Shaping a nanobody against a bacterial YCII-related protein

The surface this nanobody covers is a mostly helical patch of a bacterial YCII-related domain-containing protein, with a strand and loops alongside. Aromatic and aliphatic side chains lie there among acidic ones.

Target sequence: METTHVLYLATPPRPSFYMDATPEEYAVIEQHFAFLDGLRQQGKLVLAGPALDGAFGVAILKITDLDEARTIVATDPAVVTGLFTPSLHPLSLGPVTP

Starting nanobody: QVQLVESGGGLVQAGDSLRLSCAASGRRPIIYSLGWFRQAPGKERERVASINSMGGSTDYADSVKGRFTISRDNAKRTLYLQMNTLKPEDTAVYYCAALSILLQWYWGQGTQVTVSS

Modelled complex:
């Protein structure tokens, strides 16, 4: 029912991106890492990492207001520059029952 | 596809300093962690120092804390290890290593550091 988290999927510009970034793209990625580290320090980042097949990066945000998440992700340098295409999905996470 | 080349090794006296450099060339995999490793004769390779891409946090083996400093210059694609107050126990081949965000390791060929008493 209620949103507990937001999934931030970040689609790179091409499937090979993680292996062949240009110097300009690499500089944006370093700013993107700083953006994620800032969220971690605020307690708003639960986990982040790439899909190992290169399809997208994943970040699970501890944010309950989807509009807040949209505003924050819009400031990600990778989104601002158009390097990543963001997709945001509200999640309701709870205990897994057998 | 990614090439790592170490330089700056040599023979020095105990108490001396050395600065190792590691230059990267070729493709630019997105890097999760950069580090220096060393291997003394008859011993396993051990991590000496590392720096993470997210947040830039550093980590050091206990045996080198306070004496060694890892740093990087992203514009030059170069990783450094400043080694101060060297001891004979620091004698080893020093390797530069990079771990990509897709968990692939890249290694240099190594540079010899020899510290005489």
């Amino acid at each position: 029912m209620e949103t507990t988290h937001v999934l931030y999927l970040a689609t790179p510009p091409r499937p090979s991106f993680y292996m062949d970034a240009t110097p300009e793209e690499y500089a944006v990625i370093e700013q993107h890492f700083a953006f994620l580290d800032g969220l971690r320090q605020q307690g708003k980042l639960v986990l982040a990492g790439p899909a190992l097949d290169g399809a997208f990066g994943v970040a699970i945000l501890k944010i309950t207001d989807l509009d807040e998440a949209r505003t924050i992700v819009a400031t990600d340098p990778a989104v601002v520059t158009g390097l990543f295409t963001p997709s945001l999905h509200p999640l309701s996470l709870g205990p897994v029952t057998p | 596809q990614v090439q790592l080349v170490e330089s700056g090794g040599g023979l020095v006296q105990a108490g001396d300093s050395l600065r190792l450099s590691c230059a990267a060339s070729g493709r630019r995999p997105i890097i999760y962690s950069l580090g220096w490793f060393r291997q003394a004769p008859g011993k396993e390779r051990e991590r000496v120092a590392s720096i993470n891409s997210m947040g830039g946090s550093t980590d050091y083996a206990d045996s080198v804390k306070g004496r060694f400093t890892i740093s990087r210059d992203n514009a030059k694609r170069t990783l450094y290890l400043q080694m101060n107050t060297l001891k004979p126990e620091d004698t080893a081949v020093y390797y530069c290593a990079a771990l990509s965000i897709l968990l692939q390791w890249y290694w240099g060929q190594g540079t010899q550091v020899t510290v005489s008493s």

Every structure and outcome here is predicted by computation, and none is measured. Numbering runs sequentially along each chain rather than by an antibody scheme. Substitutions are always in the binder, and each candidate is compared with the baseline, the best design so far.

1. Problem: What does R28I/L34V do? In the binder's CDR1, Arg28 rests on target Pro23 and Tyr26, while Leu34 has no steady contact. Solution: The candidate outperforms the starting design in silico and becomes the baseline. Ile28 only grazes target Tyr26 and Val34 stays off the target, so contacts do not explain the gain.

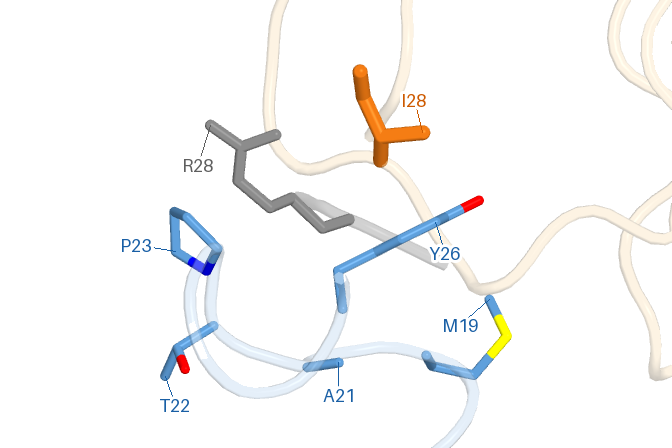
R28I near target Pro23 and Tyr26, with the old side chain gray, the new one orange and target residues blue. Each close-up shows one of several predicted models, with close polar atoms joined by dashes; the discussion ignores those that don't recur across predictions.

2. Problem: How does S53T/L103K/Y106W fare? Ser53 in CDR2 lies against target Phe33; in CDR3, Leu103 meets target Leu52 and Tyr106 skims target Met19. Solution: It underperforms in silico. Trp106 still skims Met19 and Lys103 only brushes Leu52. Thr53 loses Phe33, and binder Met54 loses target Leu36 and Asp37, suggesting that the added methyl group unsettles CDR2.

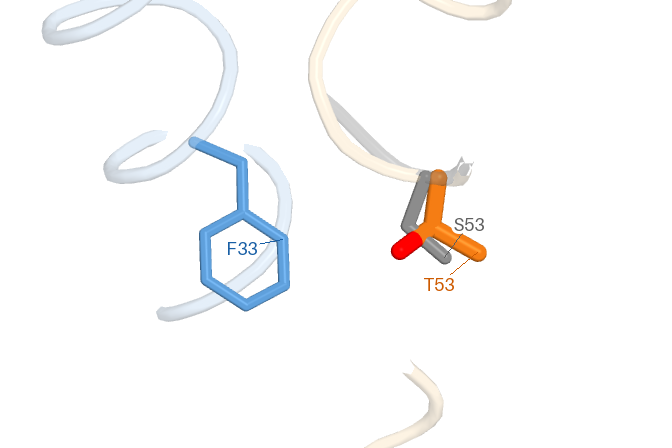
S53T beside target Phe33.

3. Problem: What comes of S53V/I101M? Binder Ser53 touches target Phe33, and Ile101 in CDR3 sits against target Tyr18, Phe33 and Pro50. Solution: In silico, the pair underperforms. Both positions keep their partners, and framework Arg77 even gains a salt bridge to target Glu30. The cause is unclear, though methionine's flexibility may carry a cost.

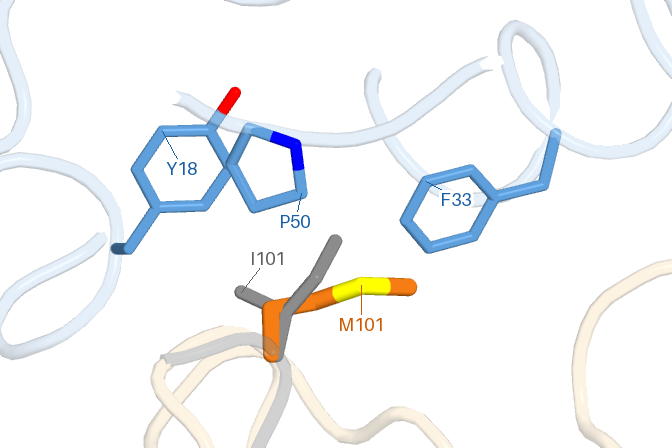
I101M among target Tyr18, Phe33 and Pro50.

4. Problem: And I101V/L103R? Binder Ile101 contacts target Tyr18, Phe33 and Pro50, and binder Leu103 contacts target Leu52. Solution: This candidate outperforms the baseline in silico and replaces it. Val101 keeps Tyr18 and Pro50, while Arg103 has no steady partner. The lost contacts appear dispensable, but neither substitution can be credited alone.

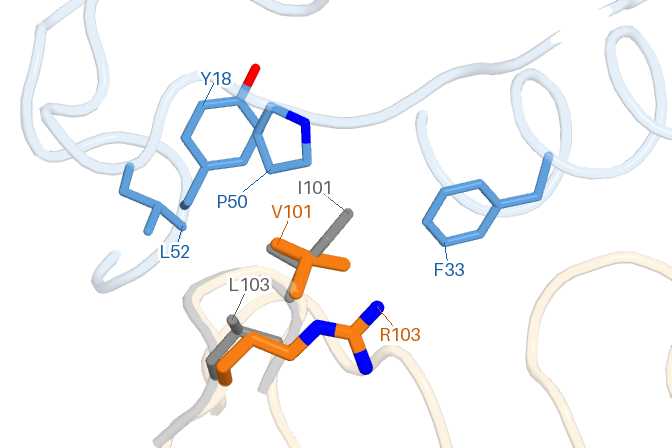
I101V/L103R with target Tyr18, Phe33, Pro50 and Leu52.

5. Problem: Where does I31V/S53I/V101I lead? The backbone of Ile31 in CDR1 hydrogen-bonds to target Tyr26, binder Ser53 meets target Phe33, and binder Val101 meets target Tyr18 and Pro50. Solution: It underperforms by a wide margin in silico. Val31 loses the hydrogen bond, only grazing Tyr26 and Phe33. Ile53 and Ile101 both touch Phe33, and binder Gln104 gains target Met19. The missing bond, or crowding around Phe33, may be responsible.

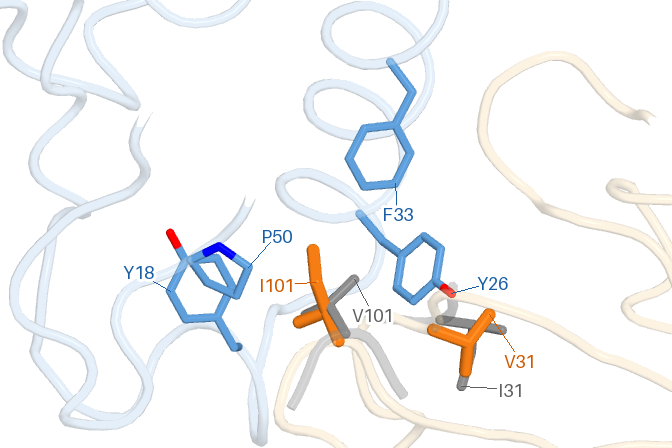
V101I and I31V with target Tyr18, Tyr26, Phe33 and Pro50.

6. Problem: What follows from R27K/I31L/L102I? Arg27 in CDR1 leans on target Asp20, binder Ile31 bonds to target Tyr26, and Leu102 in CDR3 nestles among target Tyr18, Met19, Pro50 and Leu52. Solution: The trio underperforms in silico. Lys27 and Leu31 preserve their contacts, but Ile102 loses Tyr18 and Pro50. Branching nearer the backbone probably shortens its reach.

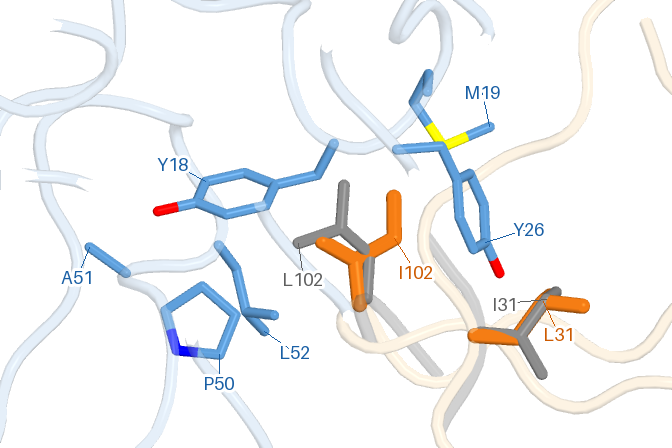
L102I and I31L with target Tyr18, Tyr26, Pro50 and Leu52.

7. Problem: What is the effect of I30F/L102M? Ile30 in CDR1 is surrounded by target Phe17, Tyr18, Ala21, Tyr26, Ile29 and Phe33, and its backbone hydrogen-bonds to that of Tyr18. Binder Leu102 meets target Tyr18, Met19, Pro50 and Leu52. Solution: In silico it underperforms badly. No reliable binding geometry emerges; a phenyl ring may be too large for the pocket, although both positions change.

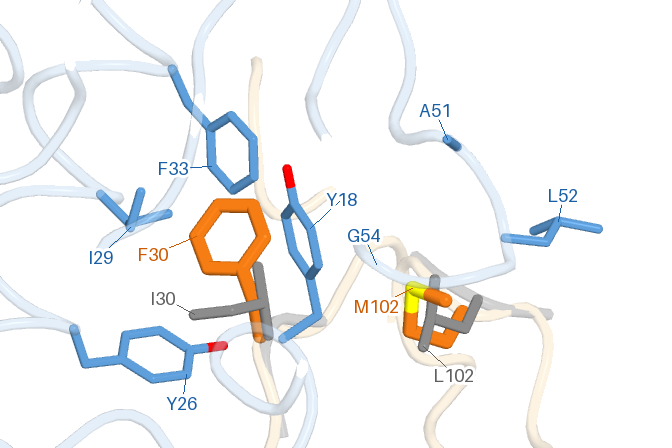
I30F/L102M overlaid on the baseline pose, with target Tyr18, Tyr26, Phe33 and Leu52.

8. Problem: How does I28T/S53G compare? In the baseline, binder Ile28 rests on target Tyr26 and binder Ser53 on target Phe33. Solution: It heavily underperforms in silico. Thr28 keeps Tyr26, but binder Pro29 loses its backbone hydrogen bond to that residue. Gly53 leaves Phe33, which binder Met54 now touches. Both loops may be less well held.

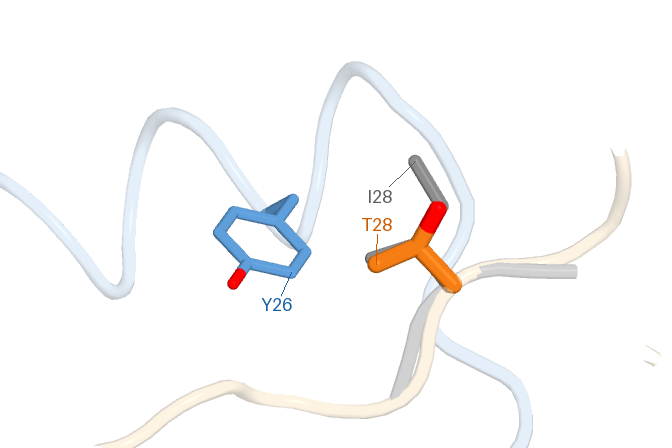
I28T beside target Tyr26.

9. Problem: What about S53H/L102I? Binder Ser53 touches target Phe33, and binder Leu102 touches target Tyr18, Met19, Pro50 and Leu52. Solution: Together they underperform sharply in silico. His53 reaches target Glu30 as well as Phe33, while Ile102 again gives up Tyr18 and Pro50. That repeated loss suggests leucine's shape matters, though histidine may contribute to the drop.

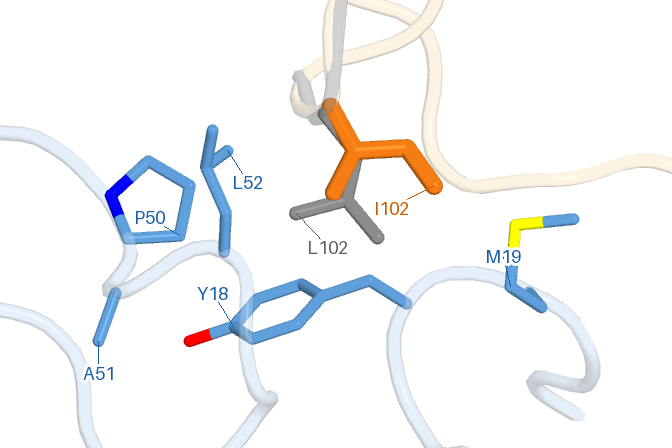
L102I with target Tyr18, Met19, Pro50 and Leu52.

10. Problem: What happens with R27F/Y106V? Binder Arg27 lies against target Asp20, and binder Tyr106 brushes target Met19. Solution: The candidate underperforms severely in silico. Its placement is uncertain, so new contacts cannot be read. Losing a positive charge beside an aspartate is one plausible cause.

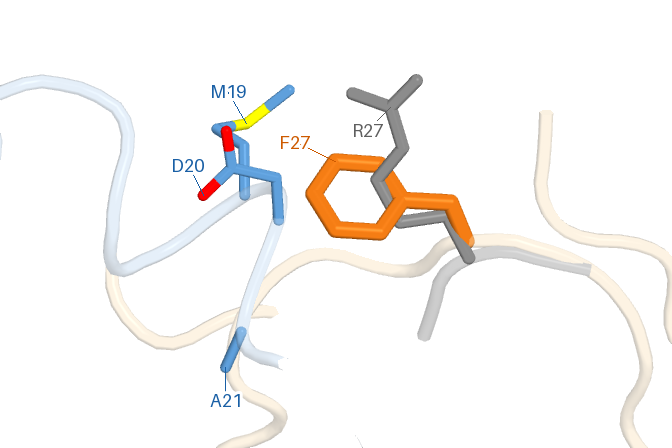
R27F overlaid on the baseline pose, near target Met19, Asp20 and Ala21.

11. Problem: How does the interface respond to P29V/I30Y/M54Y? Binder Pro29 makes a backbone hydrogen bond to target Tyr26, binder Ile30 fills the aromatic pocket, and Met54 in CDR2 covers target Leu36 and Asp37. Solution: In silico, this set greatly underperforms. No dependable pose is found. Another ring at position 30 may overfill the pocket, and removing proline may loosen CDR1.

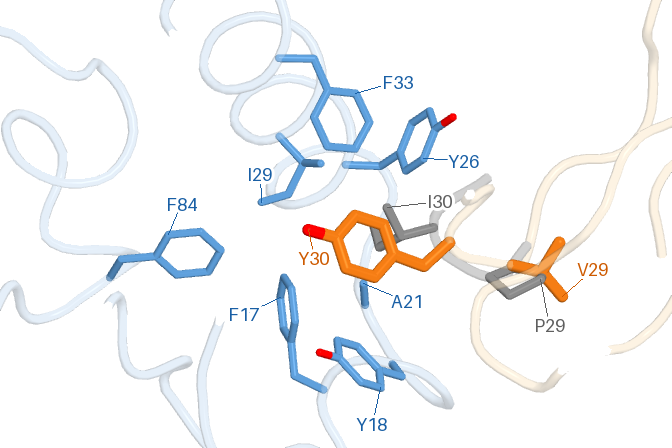
I30Y and P29V with target Phe17, Tyr18, Tyr26 and Phe33.

12. Problem: What does Y32K/G55T/G56K bring? Tyr32 in CDR1 and Gly56 in CDR2 have no steady partners, and binder Gly55 grazes target Asp37. Solution: It outperforms in silico and is carried forward as the baseline. Thr55 settles against target Asp37 and Arg40, and binder Met54 adds target Phe33. This wider footprint may explain the gain. Neither lysine makes steady contact, though their charge could suit the acidic target.

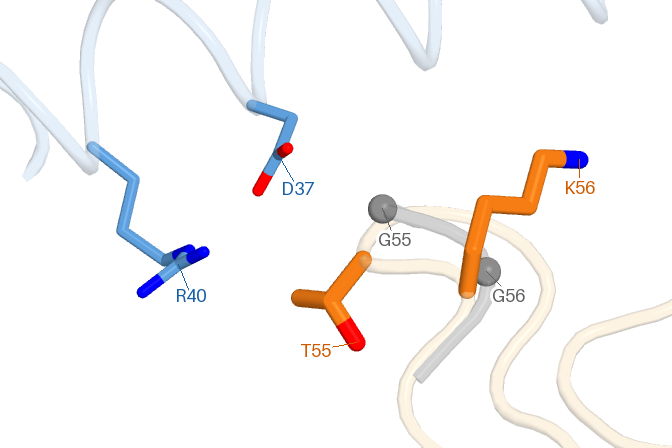
G55T/G56K near target Asp37 and Arg40.

13. Problem: What results from R27E/Q104V? Binder Arg27 meets target Asp20, and Gln104 in CDR3 meets target Met19. Solution: The pair underperforms steeply in silico. The complex has no trustworthy arrangement. Glutamate could repel Asp20, but the effect of Val104 cannot be separated out.

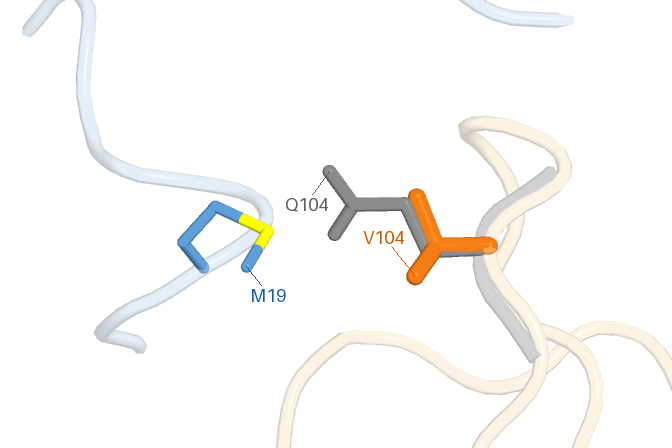
Q104V overlaid on the baseline pose, beside target Met19.

14. Problem: How does I31L/T58A turn out? Binder Ile31 hydrogen-bonds to target Tyr26, while Thr58 in CDR2 has no steady contact. Solution: It roughly matches the baseline in silico and is not kept. Leu31 retains the bond, Ala58 stays clear, and binder Arg27 gains a hydrogen bond to the backbone of target Asp20. Because position 31 bonds through its backbone, it probably has some side-chain latitude.

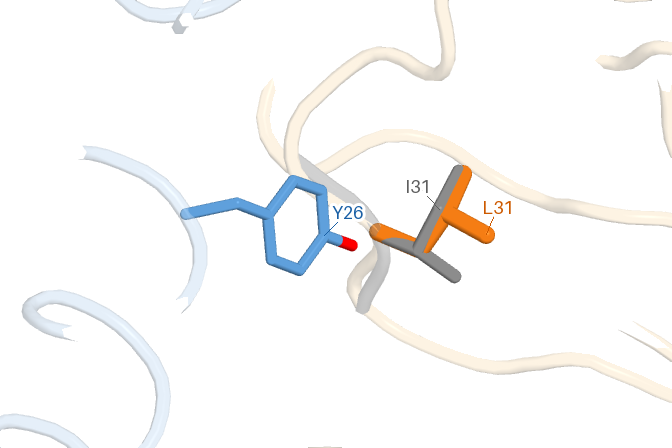
I31L beside target Tyr26.

15. Problem: What do we get from P29H/I30L? Binder Pro29 touches target Met19 and bonds to target Tyr26; binder Ile30 occupies the pocket and bonds to target Tyr18. Solution: In silico it underperforms by a large margin. The prediction settles on no convincing pose, perhaps because CDR1 needs both proline's rigidity and isoleucine's shape.

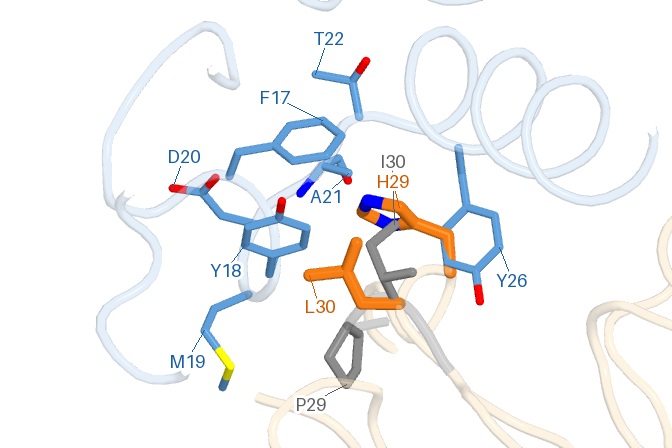
I30L/P29H overlaid on the baseline pose, with target Phe17, Tyr18, Met19 and Tyr26.

16. Problem: Where does I30L/L102Y land? Binder Ile30 fills the pocket that includes target Phe17 and Ala21, and binder Leu102 meets target Tyr18, Met19, Pro50 and Leu52. Solution: It strongly underperforms in silico. The binder shifts: Leu30 keeps its Tyr18 bond but trades Phe17 and Ala21 for Pro50, while Tyr102 loses Pro50 and bonds to the Leu52 backbone. Binder Pro29, Ser53 and Met54 lose their links to target Tyr26, Phe33 and Leu36, respectively. One new hydrogen bond apparently cannot repay that displacement.

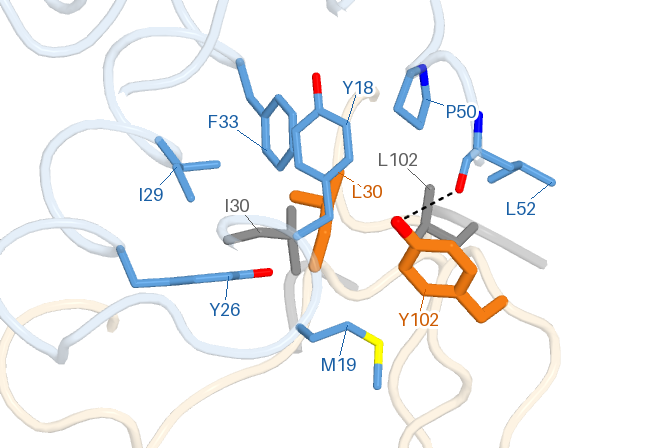
I30L/L102Y with target Tyr18, Phe33, Pro50 and Leu52.

17. Problem: What does I31L/L102F do? Binder Ile31 bonds to target Tyr26, and binder Leu102 sits among target Tyr18, Met19, Pro50 and Leu52. Solution: This candidate underperforms drastically in silico. No reliable pose remains. Since Leu31 is tolerated in candidate 14, the bulky Phe102 is the likelier cause.

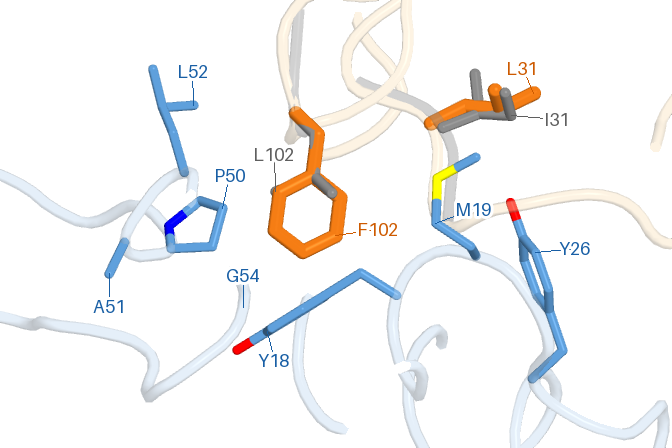
L102F/I31L overlaid on the baseline pose, with target Tyr18, Tyr26, Pro50 and Leu52.

The best design overall is candidate 12, which carries R28I/Y32K/L34V/G55T/G56K/I101V/L103R. It far outperforms the starting nanobody in silico, and its interface is predicted with confidence.

Final sequence: QVQLVESGGGLVQAGDSLRLSCAASGRIPIIKSVGWFRQAPGKERERVASINSMTKSTDYADSVKGRFTISRDNAKRTLYLQMNTLKPEDTAVYYCAALSVLRQWYWGQGTQVTVSS

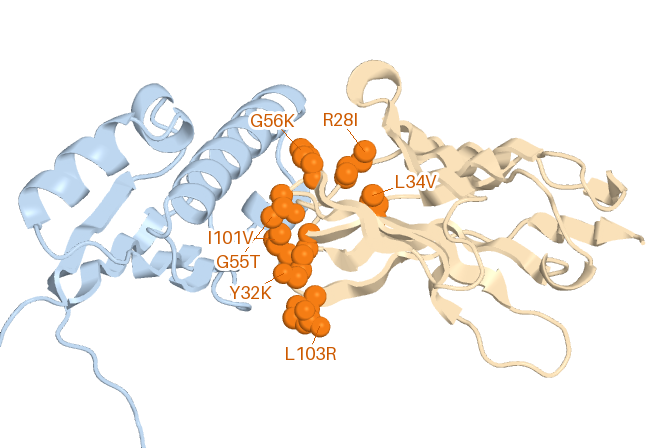
The whole final complex, with the target pale blue, the binder pale orange and side chains that differ from the start as orange spheres.

What does this target want? The predictions favor two aliphatic anchors on the binder: Ile30 in the pocket lined by target Phe17, Tyr18, Tyr26 and Phe33, and Leu102 among target Tyr18, Met19, Pro50 and Leu52, with compact Val101 alongside. They favor backbone hydrogen bonds from binder Pro29 and position 31 to target Tyr26, and a positive residue at binder position 27 near target Asp20. In CDR2, they favor small, polar Ser53 against target Phe33, with Met54 and Thr55 extending along the helix to target Asp37 and Arg40.

They disfavor aromatic rings or even isomer swaps at either anchor, replacing binder Pro29 or Ser53, and removing the positive charge at position 27. Because substitutions always come in groups here, each of these preferences remains an inference.